Scientist: How does a nanobody grip a site where acidic, basic and hydrophobic side chains lie close together? That is the problem posed by this surface of Pseudomonas phosphomannomutase.

The target sequence is: MVERMGLFPSSGEICRQVTDPLAVLERIKTLHAALALEIDEVEGLKLVLNDWRCKLRISPTESAISLHVESRGDVALMQAKTSELLDQIDGRRGEHAGL

The starting nanobody is: QVQLVESGGGLVQPGGSLRLSCAASGFTFRYYAMTWVRQAPGKGPEWIATISLLGTPYYDDSTKGRFTISRDNAKNTLYLQMTSLKPEDTALYYCAKEKGEFSSYYGLDFDYRGPGTQVTVSS

Predicted complex (target, then binder):
Amino acid sequence: MVERMGLFPSSGEICRQVTDPLAVLERIKTLHAALALEIDEVEGLKLVLNDWRCKLRISPTESAISLHVESRGDVALMQAKTSELLDQIDGRRGEHAGL
Amino acid sequence: QVQLVESGGGLVQPGGSLRLSCAASGFTFRYYAMTWVRQAPGKGPEWIATISLLGTPYYDDSTKGRFTISRDNAKNTLYLQMTSLKPEDTALYYCAKEKGEFSSYYGLDFDYRGPGTQVTVSS
């Protein structure tokens, strides 16, 4: 497992049906933009933070969003941020631990 | 079927202004970033500007401050307002639909583009 200690733990692709995909992307941007080191909106929403990043994409044929979360060698952080983002996508008041 | 049709090009004197339009059909326009690219004779394509699905504009440094990209999602139309035009802006201008997946290069990794509209800046 030594090789995997340096990997970037990933949530994989997670899909959620949402009523308004654009509103969800704008909400996620609003909640996280202040701490983001990089924001890319061309292909959806990509946020890069110090030790983790996420990508959200709109399904072209459905009212759905796919989410992908990745961290720098920290599985617990990746899992925590994935849970936080899913709550925010589902419309519940989001929680964020901050970094 | 995706279609992109540009208009608004023409001959203009240096310092002049033009507004280019790109009429889009065959896809859900509001879900995609849209891009303007230009190509002068004998040169490779040059990225000008991209506007995100959230309406955030991005510009190449060479035209920043002179060109403004905008979109009207209700009309499925992309615009490029050009001002302070220079002879070096002479080119074929075309719009492009981004793939909707993260790519390695803005404005040059797209799946559809229009035939273009010619802009000629000459005395």

Colleague: It has to cover the greasy parts without leaving charged groups cut off from both water and partners. In the starting model, its CDR1 loop touches target Leu22, Val42, Ile58 and Pro60. CDR2 reaches from the target's helical Leu22 and Leu25 to the loop running from Glu41 to Gly44, and CDR3 meets that loop and nearby strands. Numbering is sequential along each chain, with no antibody scheme. Every structure and binding outcome here is computed rather than measured.

Scientist: What does Phe102→Tyr do in CDR3?

Colleague: Predicted binding is about the same, so phenylalanine stays. It lies against target Glu43, Lys46, Lys55 and Arg57, whereas tyrosine only grazes Glu43 and Arg57. The contacts don't explain why that loss costs so little.

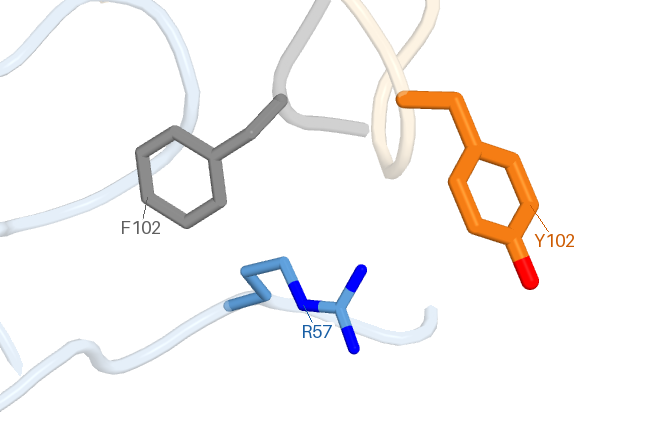
Phe102→Tyr near target Arg57, with the old binder laid onto the new pose, the old side chain gray, the new one orange and the target blue. Only one of the repeated predictions is pictured each time, with dashes for its possible hydrogen bonds; the discussion ignores those that don't recur across predictions.

Scientist: And Tyr58→Arg, in CDR2?

Colleague: The prediction again hardly moves, and tyrosine is kept. It hydrogen-bonds to the backbone of target Glu41 and rests on Val42, while arginine finds no lasting partner. Those tyrosine contacts seem dispensable.

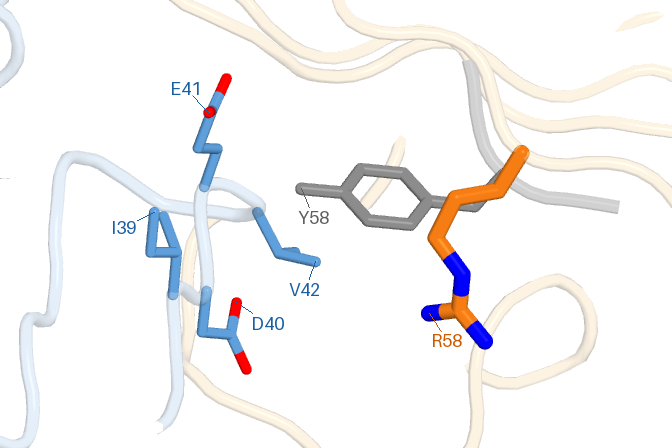
Tyr58→Arg beside target Ile39, Asp40, Glu41 and Val42.

Scientist: What about Tyr58→Gly?

Colleague: That design is predicted to bind worse. It yields no reliable model of the complex, so the reason is uncertain. Since arginine is tolerated, glycine may hurt by loosening the binder's backbone or by leaving a gap.

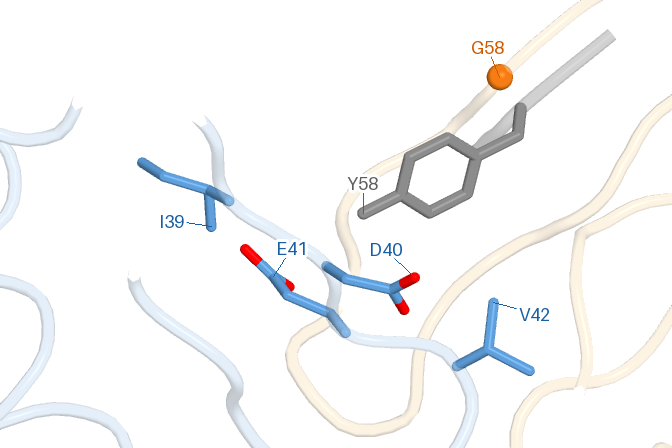
Tyr58→Gly with target Ile39 through Val42.

Scientist: What happens with the CDR3 charge reversal Glu101→Arg?

Colleague: It is predicted to bind better and becomes the best design so far. Glutamate only brushes target Glu43, and arginine brushes Glu43 and Arg57. Elsewhere, binder Thr28 and Tyr32 gain hydrogen bonds to target Glu62, which binder Tyr31 also touches. A positive charge plausibly suits the acidic neighbourhood, although no salt bridge appears.

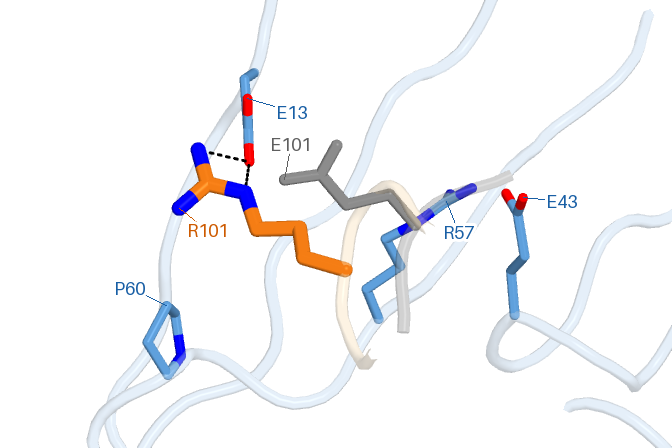
Glu101→Arg among target Glu13, Glu43, Arg57 and Pro60.

Scientist: How does Arg101→Leu compare?

Colleague: Far worse in predicted binding. Arginine's contacts are light, yet with leucine the nanobody cannot be placed with confidence. A hydrophobic side chain may be a poor match for these charged surroundings.

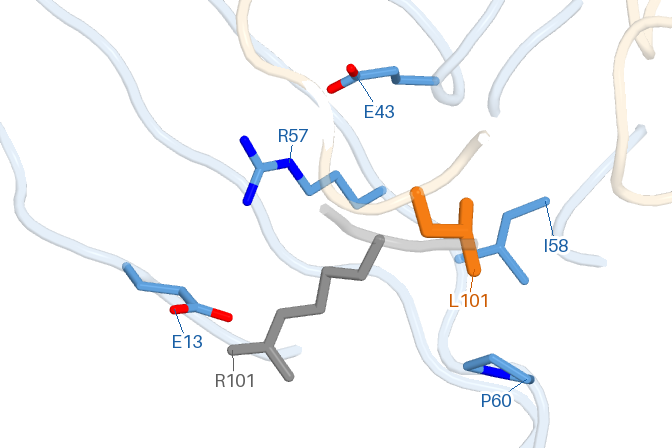
Arg101→Leu with target Glu13, Glu43, Arg57, Ile58 and Pro60.

Scientist: What comes of Ala33→Gly in CDR1?

Colleague: This one is predicted to bind better, and it is carried forward with Arg101. Alanine's contact with target Val42 gives way to a hydrogen bond from the glycine backbone to target Glu43. Binder Ser52 now touches Val42 and binder Leu53 forms a main-chain hydrogen bond with it, though the contacts with target Glu62 disappear. Removing the methyl group probably lets the target loop come closer.

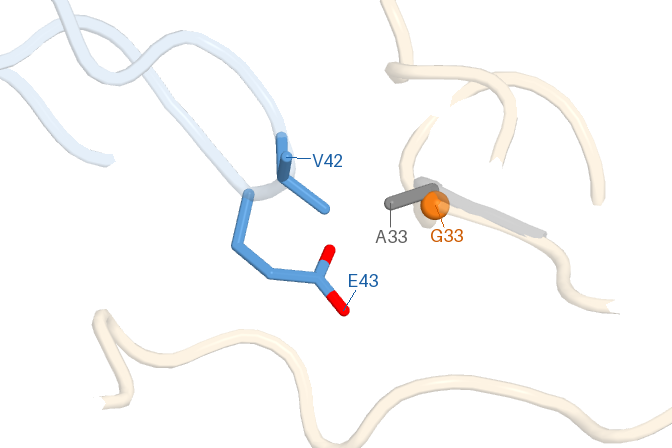
Ala33→Gly next to target Val42 and Glu43.

Scientist: On that background, what does Arg101→Tyr do?

Colleague: It is predicted to bind far worse. Tyrosine leans on target Pro60, whereas arginine sits at the edge of Glu43. The contacts with target Glu62 return, but binder Gly33 loses its bond to Glu43. Both uncharged replacements suggest that the positive charge matters, and touching Glu62 is evidently not enough.

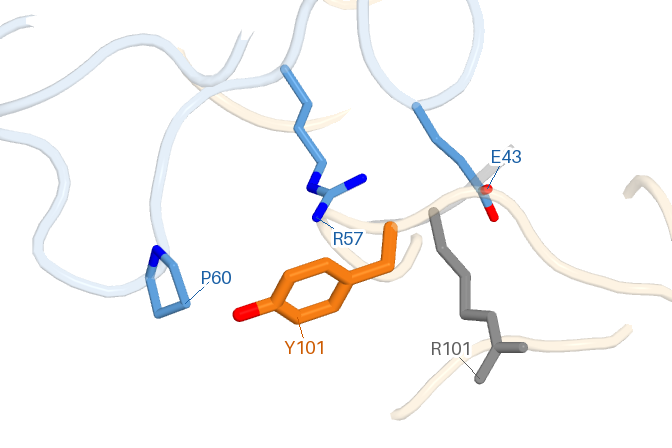
Arg101→Tyr near target Glu43, Arg57 and Pro60.

Scientist: And a larger ring in CDR3, Tyr106→Trp?

Colleague: Predicted binding is much worse. In the best design so far, tyrosine hydrogen-bonds to target Asp40 and fits against Asp40, Val42 and Glu43. Tryptophan gives no trustworthy arrangement to inspect, but its bulk or its lack of a hydroxyl could be responsible.

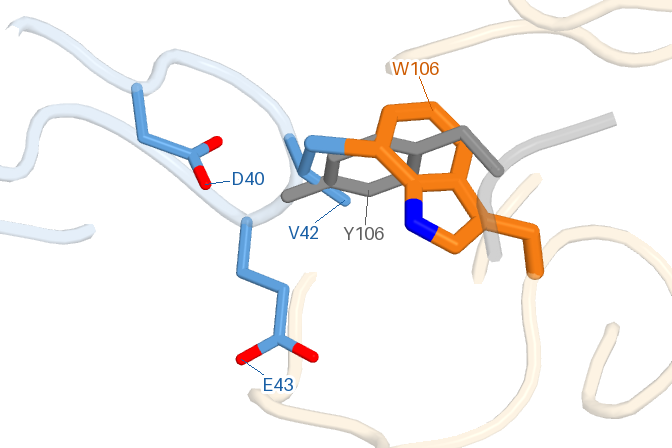
Tyr106→Trp beside target Asp40, Val42 and Glu43.

Scientist: How does the trial of Arg30→Thr turn out?

Colleague: The variant is expected to bind far worse. This CDR1 arginine lies against target Leu22, and with threonine the binding geometry is uncertain. A short, branched side chain may fail to reach the leucine, though the lost charge could matter too.

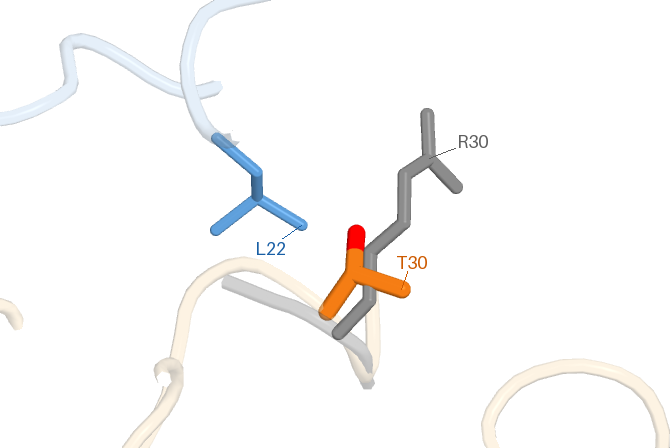
Arg30→Thr near target Leu22, with the variant laid onto the earlier design's pose.

Scientist: What about Glu98→Gly in CDR3?

Colleague: It is predicted to bind far better, and joins Gly33 and Arg101 in the best design so far. The glutamate presses against target Glu43, putting two negative charges together, while glycine scarcely touches it. Relief of that repulsion likely outweighs the loss of a backbone hydrogen bond from binder Lys99 to Glu43. The extra room may also help.

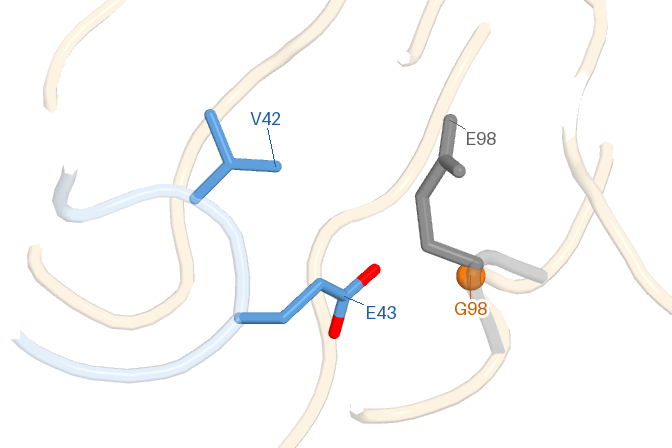
Glu98→Gly with target Val42 and Glu43.

Scientist: What is the effect of Tyr32→Lys in CDR1?

Colleague: Modelled binding becomes far worse. Tyrosine rests on target Pro60, but lysine merely skims Val42. Binder Gly33 and Leu53 each lose a hydrogen bond to the target loop, and a new salt bridge from binder Lys99 to target Asp40 does not compensate. The ring may help seat CDR1.

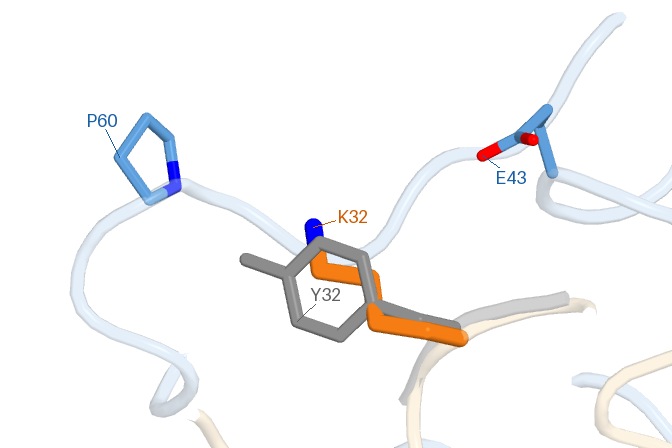
Tyr32→Lys near target Glu43 and Pro60.

Scientist: And Leu53→Phe in CDR2?

Colleague: That is also predicted to bind far worse. Leucine contacts target Leu22, Val42 and Glu43, and its backbone bonds to that of Val42. Phenylalanine meets Leu22, Leu25 and Gly44 instead, and the nanobody shifts. Some contacts form elsewhere, but binder Tyr31 leaves target Ile58 and Pro60, and binder Gly33 loses its bond to Val42. The ring seems too large for the original fit.

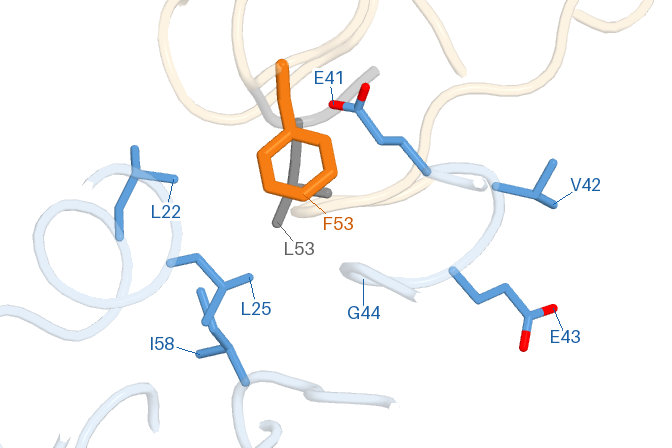
Leu53→Phe among target Leu22, Leu25, Glu41 through Gly44, and Ile58.

Scientist: What does removing a hydroxyl with Tyr58→Phe do?

Colleague: It leaves predicted binding essentially unchanged, so tyrosine remains. By now tyrosine makes only glancing contact with target Glu41 and Val42, and phenylalanine settles on Val42. The hydroxyl appears to add little.

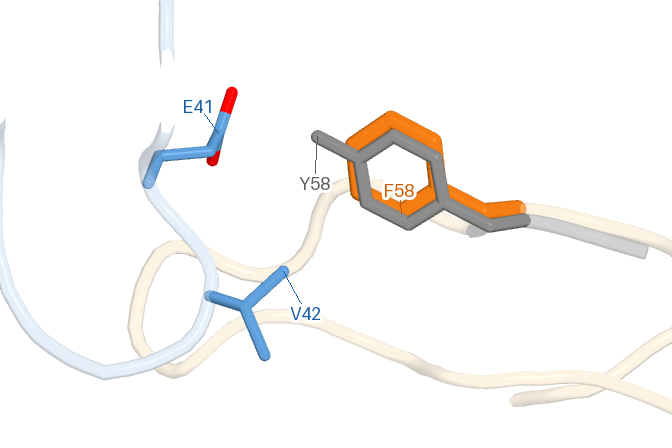
Tyr58→Phe beside target Glu41 and Val42.

Scientist: How does Leu54→Arg fare?

Colleague: It is predicted to bind much worse, with no dependable placement on the target. This CDR2 leucine nestles against target Leu25, Glu26 and Glu41. Two glutamates might seem to invite arginine, but the spot probably favors compact hydrophobic packing against Leu25 and the glutamates' carbon atoms.

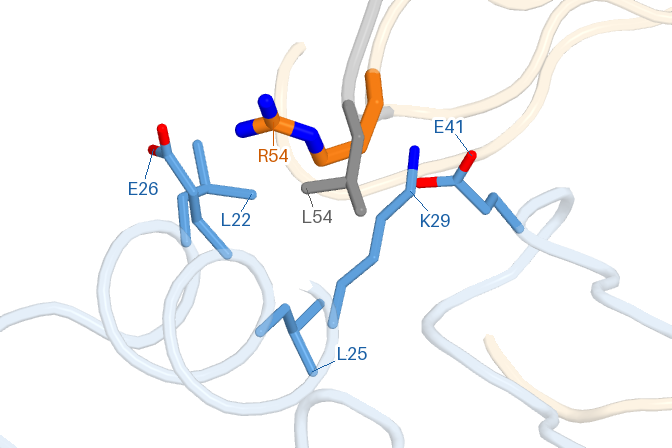
Leu54→Arg with target Leu22, Leu25, Glu26, Lys29 and Glu41.

Scientist: What about Gly33→Lys?

Colleague: Far worse binding is predicted. The glycine backbone hydrogen-bonds to both target Val42 and Glu43, whereas lysine produces no convincing complex. Its charge complements Glu43, but there is presumably no room for its long side chain.

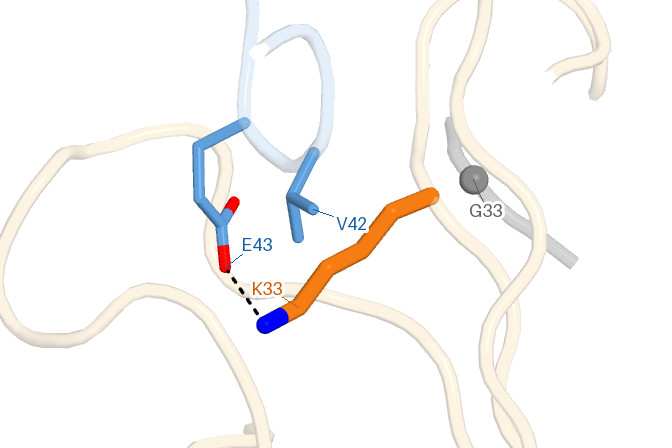
Gly33→Lys next to target Val42 and Glu43.

Scientist: What follows from Tyr106→Gly?

Colleague: The design is predicted to bind far worse. Glycine keeps none of tyrosine's hold on target Asp40, Val42 and Glu43, and binder Gly33 and Leu53 each lose a backbone hydrogen bond. Taken with the tryptophan trial, this suggests that tyrosine's particular size and hydroxyl suit the position.

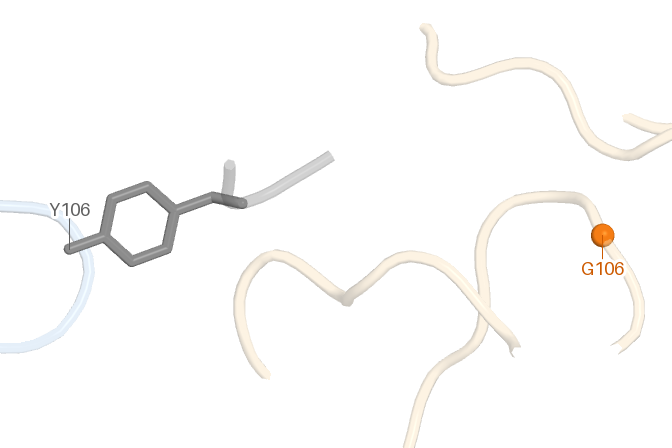
Tyr106→Gly, with the old binder laid onto the new pose and no target residue close enough to be drawn.

Scientist: And Ser52→Thr in CDR2?

Colleague: Computed binding is much worse. Both residues hydrogen-bond to target Glu41 and touch Glu41 and Val42, so their own contacts don't explain it. However, binder Gly33, Leu53 and Tyr106 lose hydrogen bonds to target Glu43, Val42 and Asp40, respectively. The added methyl may nudge the surfaces apart.

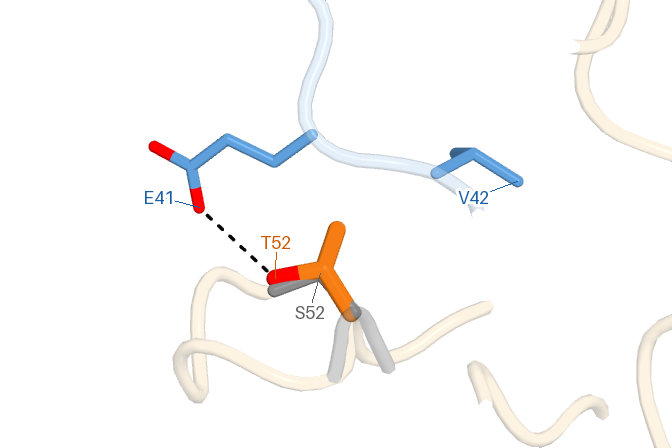
Ser52→Thr beside target Glu41 and Val42.

Scientist: What does Tyr32→Ser do?

Colleague: It is predicted to bind worse. Serine gives up target Pro60 and only grazes Val42. Binder Tyr31 also leaves Pro60, and binder Gly33 loses its bond to target Glu43. Lysine here causes those same losses, which supports a positioning role for the ring.

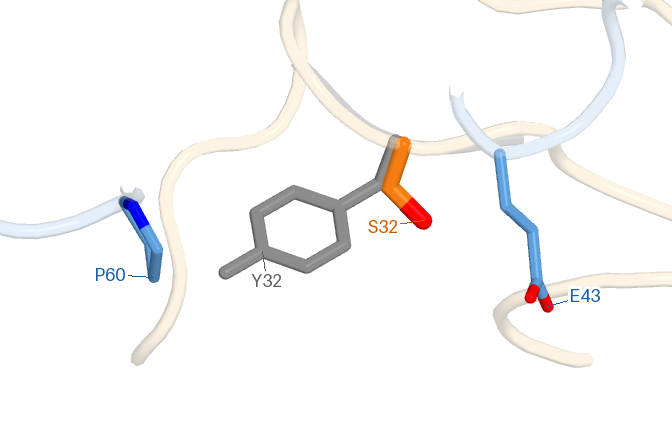
Tyr32→Ser near target Glu43 and Pro60.

Scientist: How about Gly33→Tyr?

Colleague: This variant is predicted to bind far worse, and its position on the target is unresolved. Like lysine, tyrosine probably blocks the close approach that lets the glycine backbone bond to target Val42 and Glu43.

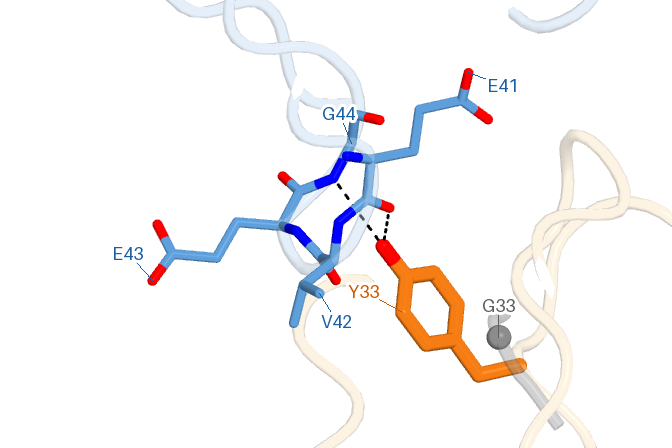
Gly33→Tyr with target Glu41, Val42, Glu43 and Gly44.

Scientist: Which design is best overall?

Colleague: The one carrying Ala33→Gly + Glu98→Gly + Glu101→Arg. It is predicted to bind far better than the starting nanobody, and its interface is modelled with confidence.

Its sequence is: QVQLVESGGGLVQPGGSLRLSCAASGFTFRYYGMTWVRQAPGKGPEWIATISLLGTPYYDDSTKGRFTISRDNAKNTLYLQMTSLKPEDTALYYCAKGKGRFSSYYGLDFDYRGPGTQVTVSS

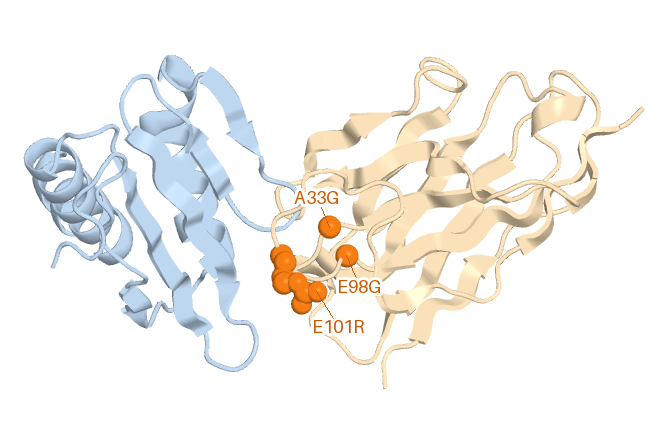
The whole final complex, with the target pale blue, the binder pale orange and the side chains that differ from the start as orange spheres.

Scientist: So what does this target want from a binder?

Colleague: The predictions favor a close fit around target Asp40 through Gly44, held partly by backbone hydrogen bonds. On the binder, that means glycine at 33, a small serine at 52 bonding to target Glu41, and tyrosine at 106 bonding to target Asp40. Near target Glu43, they favor glycine at binder position 98 and arginine at 101 over glutamates.

Around that core, they favor binder Leu53 and Leu54 against the target helix, Arg30 against target Leu22, and Tyr32 on target Pro60. Binder Tyr31 and Thr56 also make contacts, but no trial tests them. Position 102 accepts phenylalanine or tyrosine, and 58 accepts tyrosine, phenylalanine or arginine, though not glycine.

The things to avoid are negative charge beside target Glu43, extra bulk at binder positions 33, 52, 53 and 106, and loss of the rings at 32 and 106. Positive charge is no general remedy for this acidic patch, since at 32, 33 and 54 it is predicted to make binding far worse.